Q: What is the starting design, and what is it up against?

A: It is an antibody Fv modelled against a head decoration protein from Neisseriales.

Target: MHAQLKTEGSYQPVALLSGDAASAHLKPVVVLAGQALSAGAVLGTITASKKVLLSLAAASDGSEKPDLILAHDVDASAGDTDALAYFTGPFNSQALTLGTGHSLASVFEPLRAKGIYLD

Starting Fv: VH: QVQLLESGGKLVKPGGSLRLSCAASGFTFSDYDMIWIRQAPGKGLEWISYISESGTEIIYADSLMGRFTISRDNAKNSLYLQMNSLRTEDTAVYYCARAKSLTITGGENIEYIDHWGQGTLVTVSS VL: DIVMTQSPLSLPVTPGEPASISCRSSQSLEVSGGVGYLEWYLQKPGQSPQLLIYLAMLRYSGVPDRFSGSGSGTDFTLKISRVEAEDAGVYYCMQSKEGPYTFGGGTKVEIK

A model of the two together, with the target as the first chain:
């Protein structure tokens, strides 16, 4: 069923985008095997492989740096999984999922520098 | 593991009726929208009908003009297509297909066909 | 209805060589954020269609990474980086923006 024929597409407890959706841009990513994440997860990118996972502050492979926001739920428990992530746009900070060691304060400037703005 | 198995295709005369069935297994049938698609011999693919997971929304291609009825029985994991007033141009392989949904945060609902059955041949000929 | 036009109609390819298939839509298929309501299917000889790519660029589970999709708006491309014998068949694009879903006319990939 297409979105315009069905209103179920508005089912969101908290809106992830906080502003003009046209300024939010998506790109494909590969979510690392073993991850199971919800929309709004703040992702880091492993420098060597370019795969993404939940950004943890204690990581040392490049993924400790907040980089992207996951656009939909992803279950990569069975293996590497293609997904969509936002690399720009305005976001509702209350809708984000932060990895261990990160806070809204710690992700604010790294994300802003990439064009991702938290309210 | 997802399986869709169509049955009921056979030779019928113009003006006749035929009921196709699709047996689903390997997934929770009641969670998925379902679609019938046909392919005339040597031709491309044509979407013909859609039914939502609950059966409350039904859409037909305009070319059918009320001759076909889609239905589902979630207790039996089955999808049906009742075809009436058959014409020679209805000769085709009929595929049962499962629609997968993805919601992108920001309100976009996306639906696409992720699995097809093996097809059942309907021949309409004098 | 959204009209889908594929090219080429037939594509003979030597094993191990790349292949590229084009799909054009009569209306923009753009989703918010720059992805498209477009799928690619492969129908191998004697088989039903199988999903390869959805949302113009995401590989379906189990699809080899030699397959990639790209494009946005009205112009879309499927690429196979190194064609294998099992890739023979007819490739279809489909728009999933609005009902009725409509398909391209198909591209027959033949292995030489």
């Amino acid at each position: 069923m297409h979105a315009q024929l069905k209103t179920e597409g508005s089912y969101q407890p908290v809106a992830l985008l906080s502003g003009d959706a046209a300024s939010a841009h998506l790109k494909p990513v590969v979510v690392l095997a073993g991850q199971a994440l919800s929309a709004g997860a703040v992702l880091g990118t492993i420098t060597a492989s370019k795969k993404v996972l939940l950004s943890l502050a204690a990581a040392s492979d490049g993924s400790e740096k907040p980089d992207l926001i996951l656009a939909h739920d992803v279950d990569a428990s069975a293996g590497d999984t293609d997904a969509l992530a936002y690399f720009t746009g305005p976001f509702n900070s209350q809708a984000l999922t932060l990895g261990t060691g990160h806070s809204l304060a710690s992700v604010f400037e790294p994300l802003r520098a990439k064009g991702i703005y938290l309210d | 593991q997802v399986q869709l198995l169509e049955s009921g295709g056979k030779l019928v005369k113009p003006g006749g009726s035929l009921r196709l069935s699709c047996a689903a297994s390997g997934f929770t049938f009641s969670d998925y929208d379902m679609i019938w698609i046909r392919q005339a011999p040597g031709k491309g693919l044509e979407w013909i009908s859609y039914i939502s997971e609950s059966g409350t929304e039904i859409i037909y291609a305009d070319s059918l003009m009320g001759r076909f009825t889609i239905s589902r029985d979630n207790a039996k994991n089955s999808l049906y297509l009742q075809m009436n007033s058959l014409r020679t141009e209805d000769t085709a392989v009929y595929y049962c297909a499962r629609a997968k949904s993805l919601t992108i945060t920001g309100g976009e609902n996306i639906e696409y066909i992720d699995h097809w059955g093996q097809g059942t041949l309907v021949t309409v000929s004098s | 209805d959204i009209v889908m036009t594929q090219s080429p109609l037939s594509l003979p390819v030597t094993p191990g060589e790349p292949a590229s298939i084009s799909c054009r839509s009569s209306q923009s298929l753009e989703v918010s954020g720059g992805v498209g309501y477009l799928e690619w299917y492969l129908q191998k000889p004697g088989q039903s269609p199988q999903l390869l790519i959805y949302l113009a660029m995401l590989r379906y589970s189990g699809v080899p990474d030699r397959f990639s999709g790209s494009g946005s708006g009205t112009d879309f491309t499927l690429k196979i980086s190194r064609v294998e014998a099992e890739d023979a068949g007819v490739y279809y694009c489909m728009q999933s923006k609005e009902g009725p879903y409509t398909f391209g006319g198909g591209t027959k990939v033949e292995i030489k």

Numbering is sequential along each chain, and antibody residues are marked heavy or light. All structures and outcomes here come from computation, not measurement.

Q: How does it sit?

A: In CDR-H3, heavy Leu102 rests against target His72 and heavy Ile104 against target Leu84. Heavy Thr105 touches target Leu16 and hydrogen-bonds to target Ala71 and Tyr86. Heavy Asp33, Tyr50 and Glu111 gather around target Met1.

In CDR-L1, light Gly33 pairs backbones with target Leu26, and light Val35 covers target Leu26 and Leu84. In CDR-L2, light Met57 meets target Pro28, light Leu58 lies along target Asp82, Ala83 and Leu84, and light Arg59 forms a salt bridge with target Asp82. This design is the first template, the running best against which each variant is compared.

Q: What does heavy Glu111Met do?

A: It ranks lower. The glutamate lies against target Met1 and hydrogen-bonds to its backbone. Methionine lacks the carboxylate, which may explain the drop, but this variant's pose is too uncertain to tell.

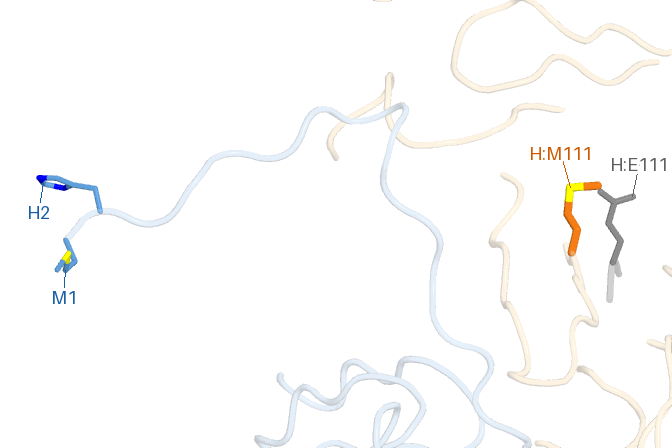
Heavy Glu111Met near target Met1 and His2, with the old side chain gray, the new one orange and target residues blue. Only one of the repeated predictions is pictured each time, with dashes for its possible hydrogen bonds; the text follows the consensus of the predictions, so the two can differ.

Q: And light Val35Met?

A: This mutation is expected to reduce affinity. Valine sits against target Leu26 and Leu84, whereas the methionine variant cannot be placed reliably. That hydrophobic patch may suit a compact, branched side chain better than a long, flexible one.

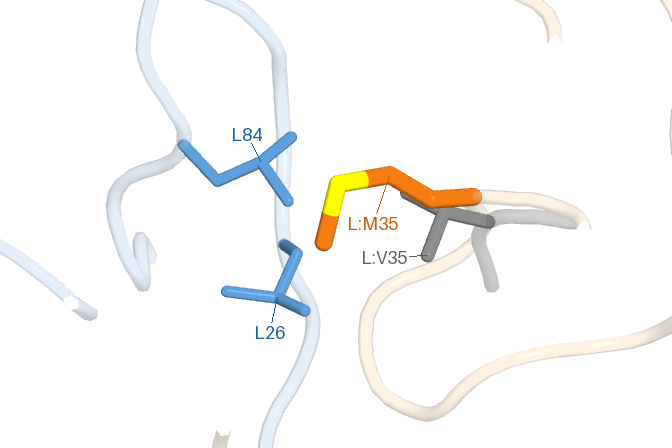
Light Val35Met laid onto the earlier pose, with target Leu26 and Leu84.

Q: What about light Gly33Val, in the same loop?

A: The ranking hardly moves, so the template stays. Glycine's backbone hydrogen bond to target Leu26 disappears, and valine finds no lasting contact. The pose shifts and heavy Tyr50 leaves target Met1. Apparently the shifted pose can do without these contacts.

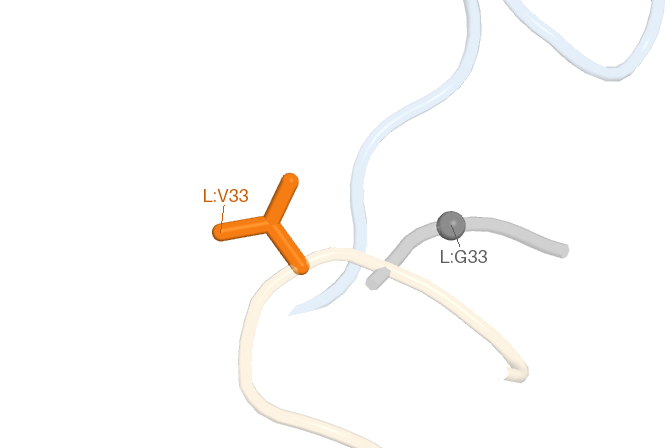
Light Gly33Val, with the old binder laid onto the new pose and no target residue near enough to draw.

Q: How does heavy Ile104Tyr fare?

A: It ranks worse. Isoleucine makes a hydrophobic contact with target Leu84, and with tyrosine no dependable pose emerges. The larger ring may be hard to accommodate there.

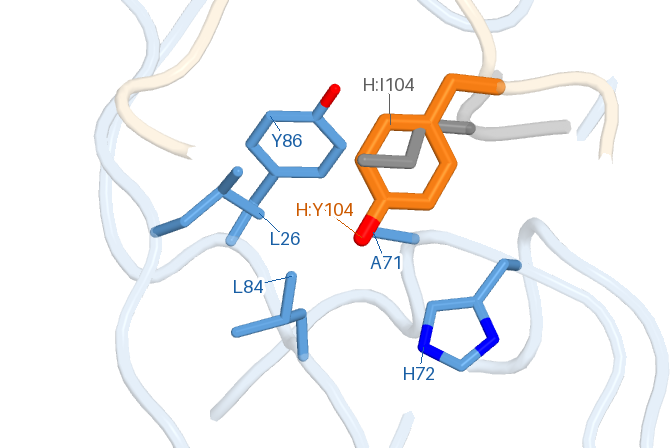
Heavy Ile104Tyr among target Leu26, Ala71, His72, Leu84 and Tyr86.

Q: What happens with heavy Glu57Gly?

A: It ranks about level and is not kept. This CDR-H2 glutamate only grazes target Leu5, and in a shifted pose glycine grazes target Thr7 and Glu8. Heavy Tyr50 trades target Met1 for Leu5, while heavy Ser52 touches and hydrogen-bonds to target Glu8. The contacts rearrange without a net benefit.

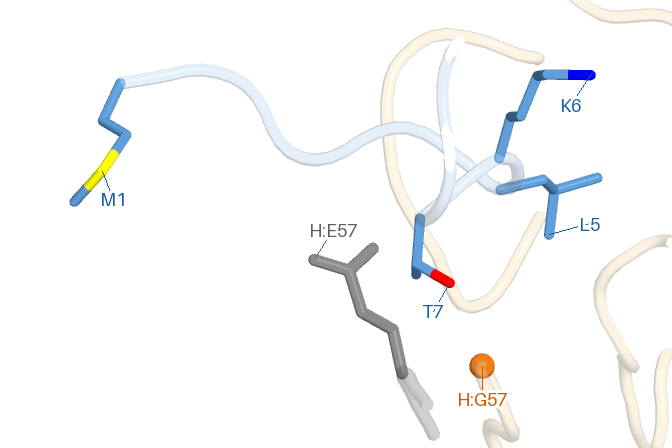
Heavy Glu57Gly with target Met1, Leu5, Lys6 and Thr7.

Q: And heavy Glu57Tyr?

A: Again the ranking is essentially unchanged, and the template stays. Tyrosine settles against target Ala3, but heavy Tyr50 loses target Met1. Since glutamate, glycine and tyrosine fare alike, this position seems tolerant of both size and charge.

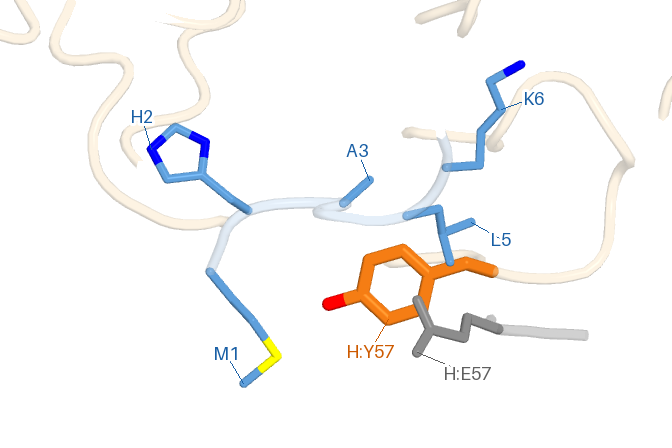
Heavy Glu57Tyr with target Met1, His2, Ala3, Leu5 and Lys6.

Q: What does heavy Thr105Gly do?

A: It ranks higher and becomes the template. Of threonine's contacts, only the backbone-to-backbone hydrogen bond with target Ala71 survives. Its other bond to Ala71 goes, as do its links to target Leu16 and Tyr86. The pose shifts, and heavy Tyr50 leaves target Met1. Those losses do not explain a gain, but glycine's small size and flexibility may let the loop settle more comfortably.

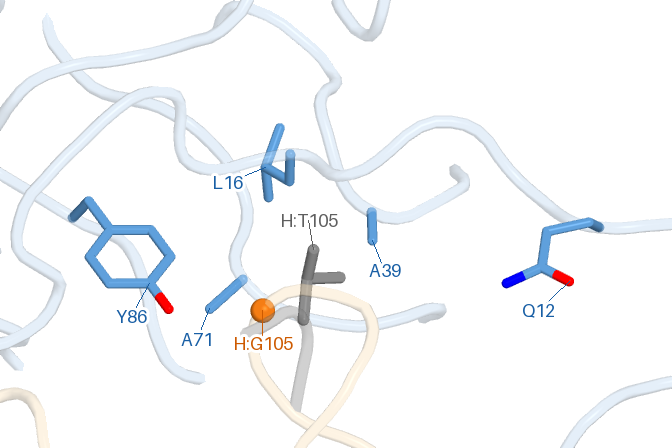
Heavy Thr105Gly with target Gln12, Leu16, Ala39, Ala71 and Tyr86.

Q: What about light Met57Leu?

A: It is expected to enhance affinity and is carried forward. In the current template, methionine touches target Pro28 and Leu84, while leucine keeps only Pro28. Elsewhere, the backbone of heavy Gly106 gains a hydrogen bond to target Tyr86. Leucine is still hydrophobic but less flexible, and may fit the proline ring more neatly.

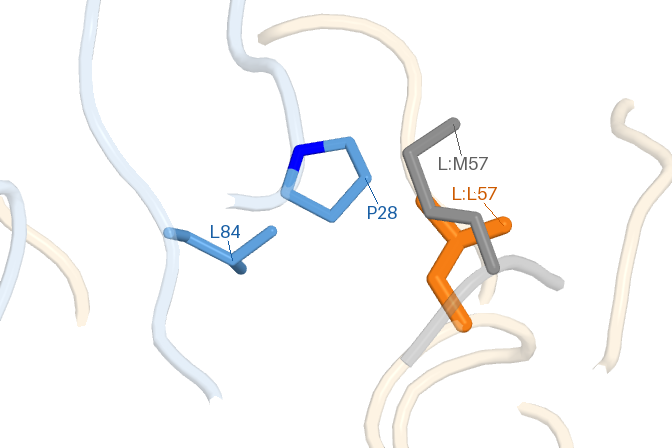
Light Met57Leu with target Pro28 and Leu84.

Q: How does heavy Asp33Asn compare?

A: It ranks below the template. The aspartate by now only brushes target Lys6, and asparagine holds no consistent contact. As the swap keeps the size and removes the charge, a lost attraction to the lysine is a plausible cause.

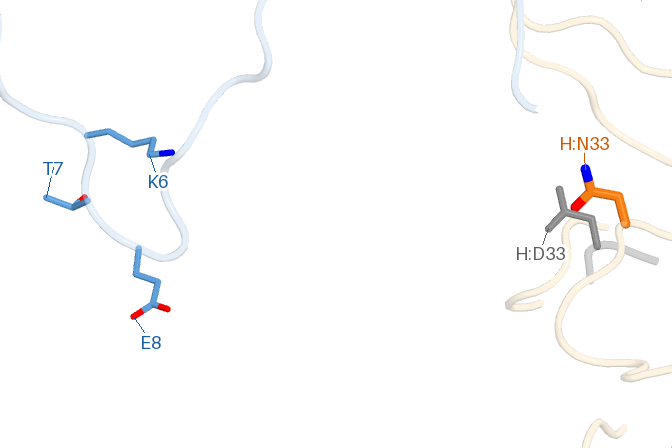
Heavy Asp33Asn with target Lys6, Thr7 and Glu8.

Q: And heavy Glu53Asp/Ser54Asp together?

A: The pair ranks much the same and is not kept. Heavy Asp53 forms a salt bridge with target Lys6, where glutamate has no stable partner. Heavy Asp54 loses serine's faint contact with target Glu8. The pose shifts, bringing heavy Tyr50 and light Tyr101 against target Met1. Placing an acid near Glu8 might offset the salt bridge, but the two effects cannot be separated.

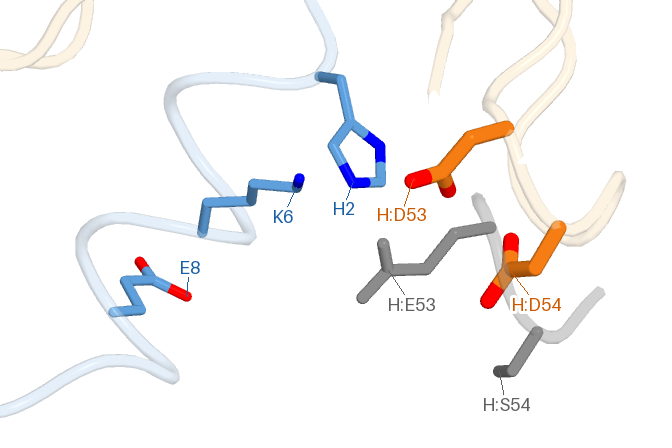
Heavy Glu53Asp/Ser54Asp with target His2, Lys6 and Glu8.

Q: What does heavy Leu102Pro do?

A: It ranks far worse. Leucine rests against target His72, and the proline variant has no trustworthy pose. Proline shortens the side chain, removes a backbone NH and restricts the backbone, so it may both lose that contact and distort CDR-H3.

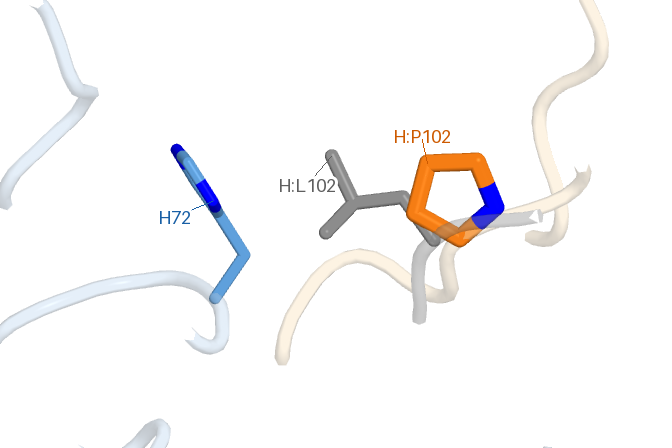
Heavy Leu102Pro with target His72.

Q: What about heavy Ser52His?

A: Predicted affinity falls. Neither serine nor histidine holds a lasting target contact, but the pose shifts and heavy Gly106 loses its bond to target Tyr86. The bulkier ring may be acting indirectly.

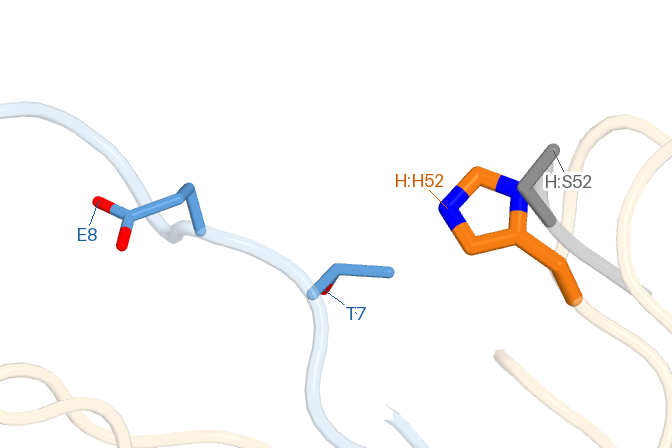
Heavy Ser52His with target Thr7 and Glu8.

Q: And heavy Gly105Asn?

A: This variant ranks lower. Glycine's backbone bond to target Ala71 gives way to glancing contacts with target Leu17, Ala71 and Tyr86. Heavy Asn109 gains a contact with target Gln4, but heavy Gly106 loses Tyr86. With both threonine and asparagine trailing glycine, the loop seems to fit best without a side chain here.

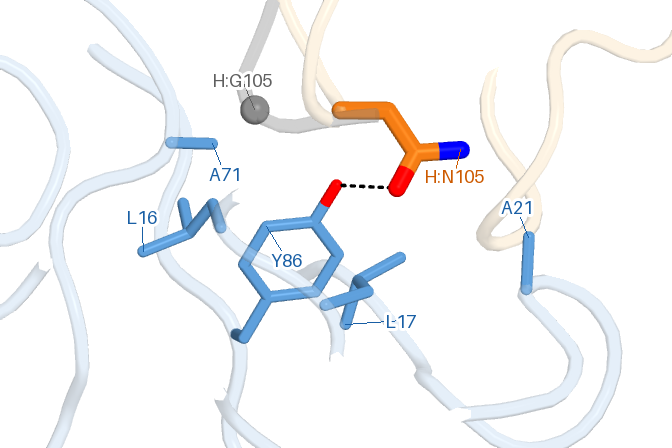
Heavy Gly105Asn with target Leu16, Leu17, Ala21, Ala71 and Tyr86.

Q: How does light Leu55Ser fare?

A: It is expected to reduce affinity. Leucine just reaches target Leu84, serine makes no regular contact, and the pose shifts. Though its direct contact is faint, leucine may support the hydrophobic surface facing that patch.

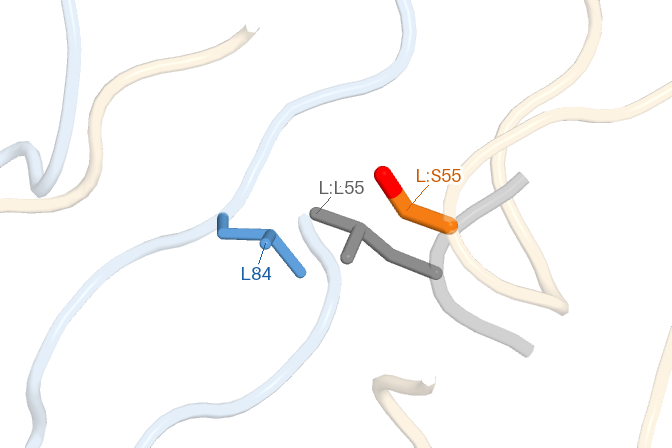
Light Leu55Ser with target Leu84.

Q: What happens with light Tyr37Gln/Lys97Arg?

A: The pair ranks far higher and becomes the template. Light Gln37 lightly touches target Gln4, where tyrosine has no stable contact. Neither lysine nor arginine at light 97 engages the target steadily, and heavy Gly106 loses its bond to target Tyr86. These contacts do not explain so large a gain. The loops may be better arranged, but neither mutation can be credited alone.

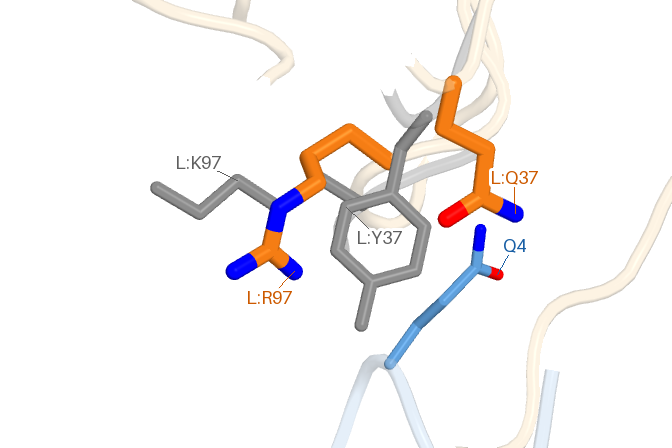
Light Tyr37Gln/Lys97Arg with target Gln4.

Q: And heavy Asn109Ile with light Gln37Tyr?

A: Together they rank worse. Isoleucine lies against target Lys6, where asparagine has no steady partner. The restored tyrosine loses the light touch on target Gln4, and the pose shifts. This is consistent with glutamine helping at light 37, but the isoleucine could equally be responsible.

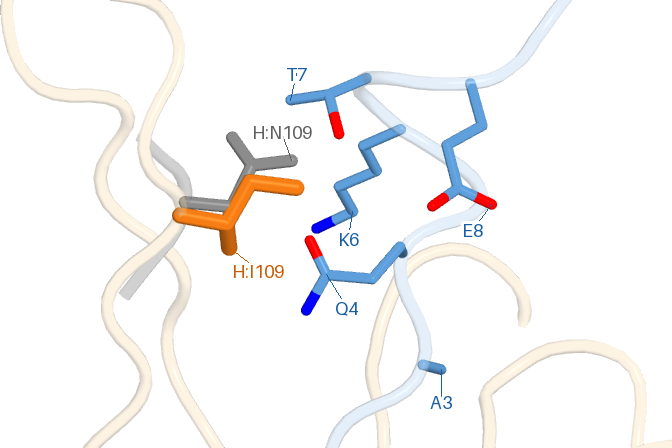
Heavy Asn109Ile with target Ala3, Gln4, Lys6, Thr7 and Glu8.

Q: Which design is best overall?

A: The one carrying heavy Thr105Gly and light Tyr37Gln/Met57Leu/Lys97Arg. It ranks far above the start, and its interface is predicted with confidence.

Final Fv: VH: QVQLLESGGKLVKPGGSLRLSCAASGFTFSDYDMIWIRQAPGKGLEWISYISESGTEIIYADSLMGRFTISRDNAKNSLYLQMNSLRTEDTAVYYCARAKSLTIGGGENIEYIDHWGQGTLVTVSS VL: DIVMTQSPLSLPVTPGEPASISCRSSQSLEVSGGVGQLEWYLQKPGQSPQLLIYLALLRYSGVPDRFSGSGSGTDFTLKISRVEAEDAGVYYCMQSREGPYTFGGGTKVEIK

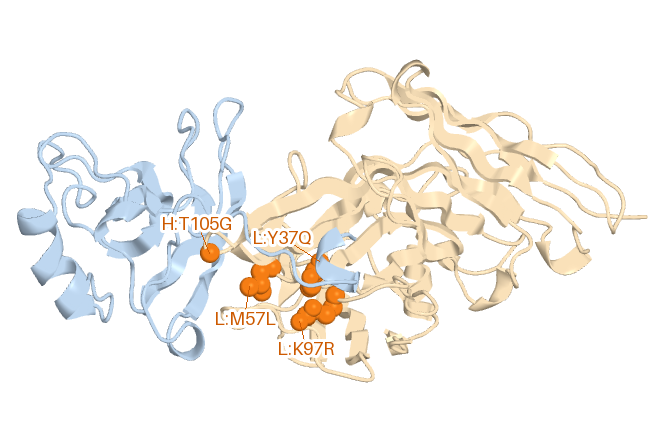
The final complex, with the target pale blue, the binder pale orange and side chains that differ from the start as orange spheres.

Q: What does this target want from a binder?

A: The predictions favor aliphatic side chains over the target strands carrying Leu26, Pro28 and Leu84, supplied by light Val35, Leu57 and Leu58, with light Leu55 nearby. At the edge, light Arg59 forms a salt bridge and a backbone hydrogen bond with target Asp82, though no variant tests it or light Leu58.

In CDR-H3, they favor heavy Leu102 against target His72, isoleucine over tyrosine at heavy 104, and glycine at heavy 105, pairing backbones with target Ala71. Light Gln37 and Arg97 are favored as a pair, and heavy Asp33 and Glu111 are best left acidic. In the final model, heavy Ile59 meets target Met1 and light Tyr101 hydrogen-bonds to target Gln4. Light Gly33 still bonds to target Leu26, though that position and heavy 57 appear tolerant.

Above all, the predictions argue against proline at heavy 102. They also disfavor the bulkier residues tried at light 35 and heavy 52, 104 and 105, and a small polar one at light 55. Extra contacts alone do not bring a higher rank, and how the loops fit seems to matter more.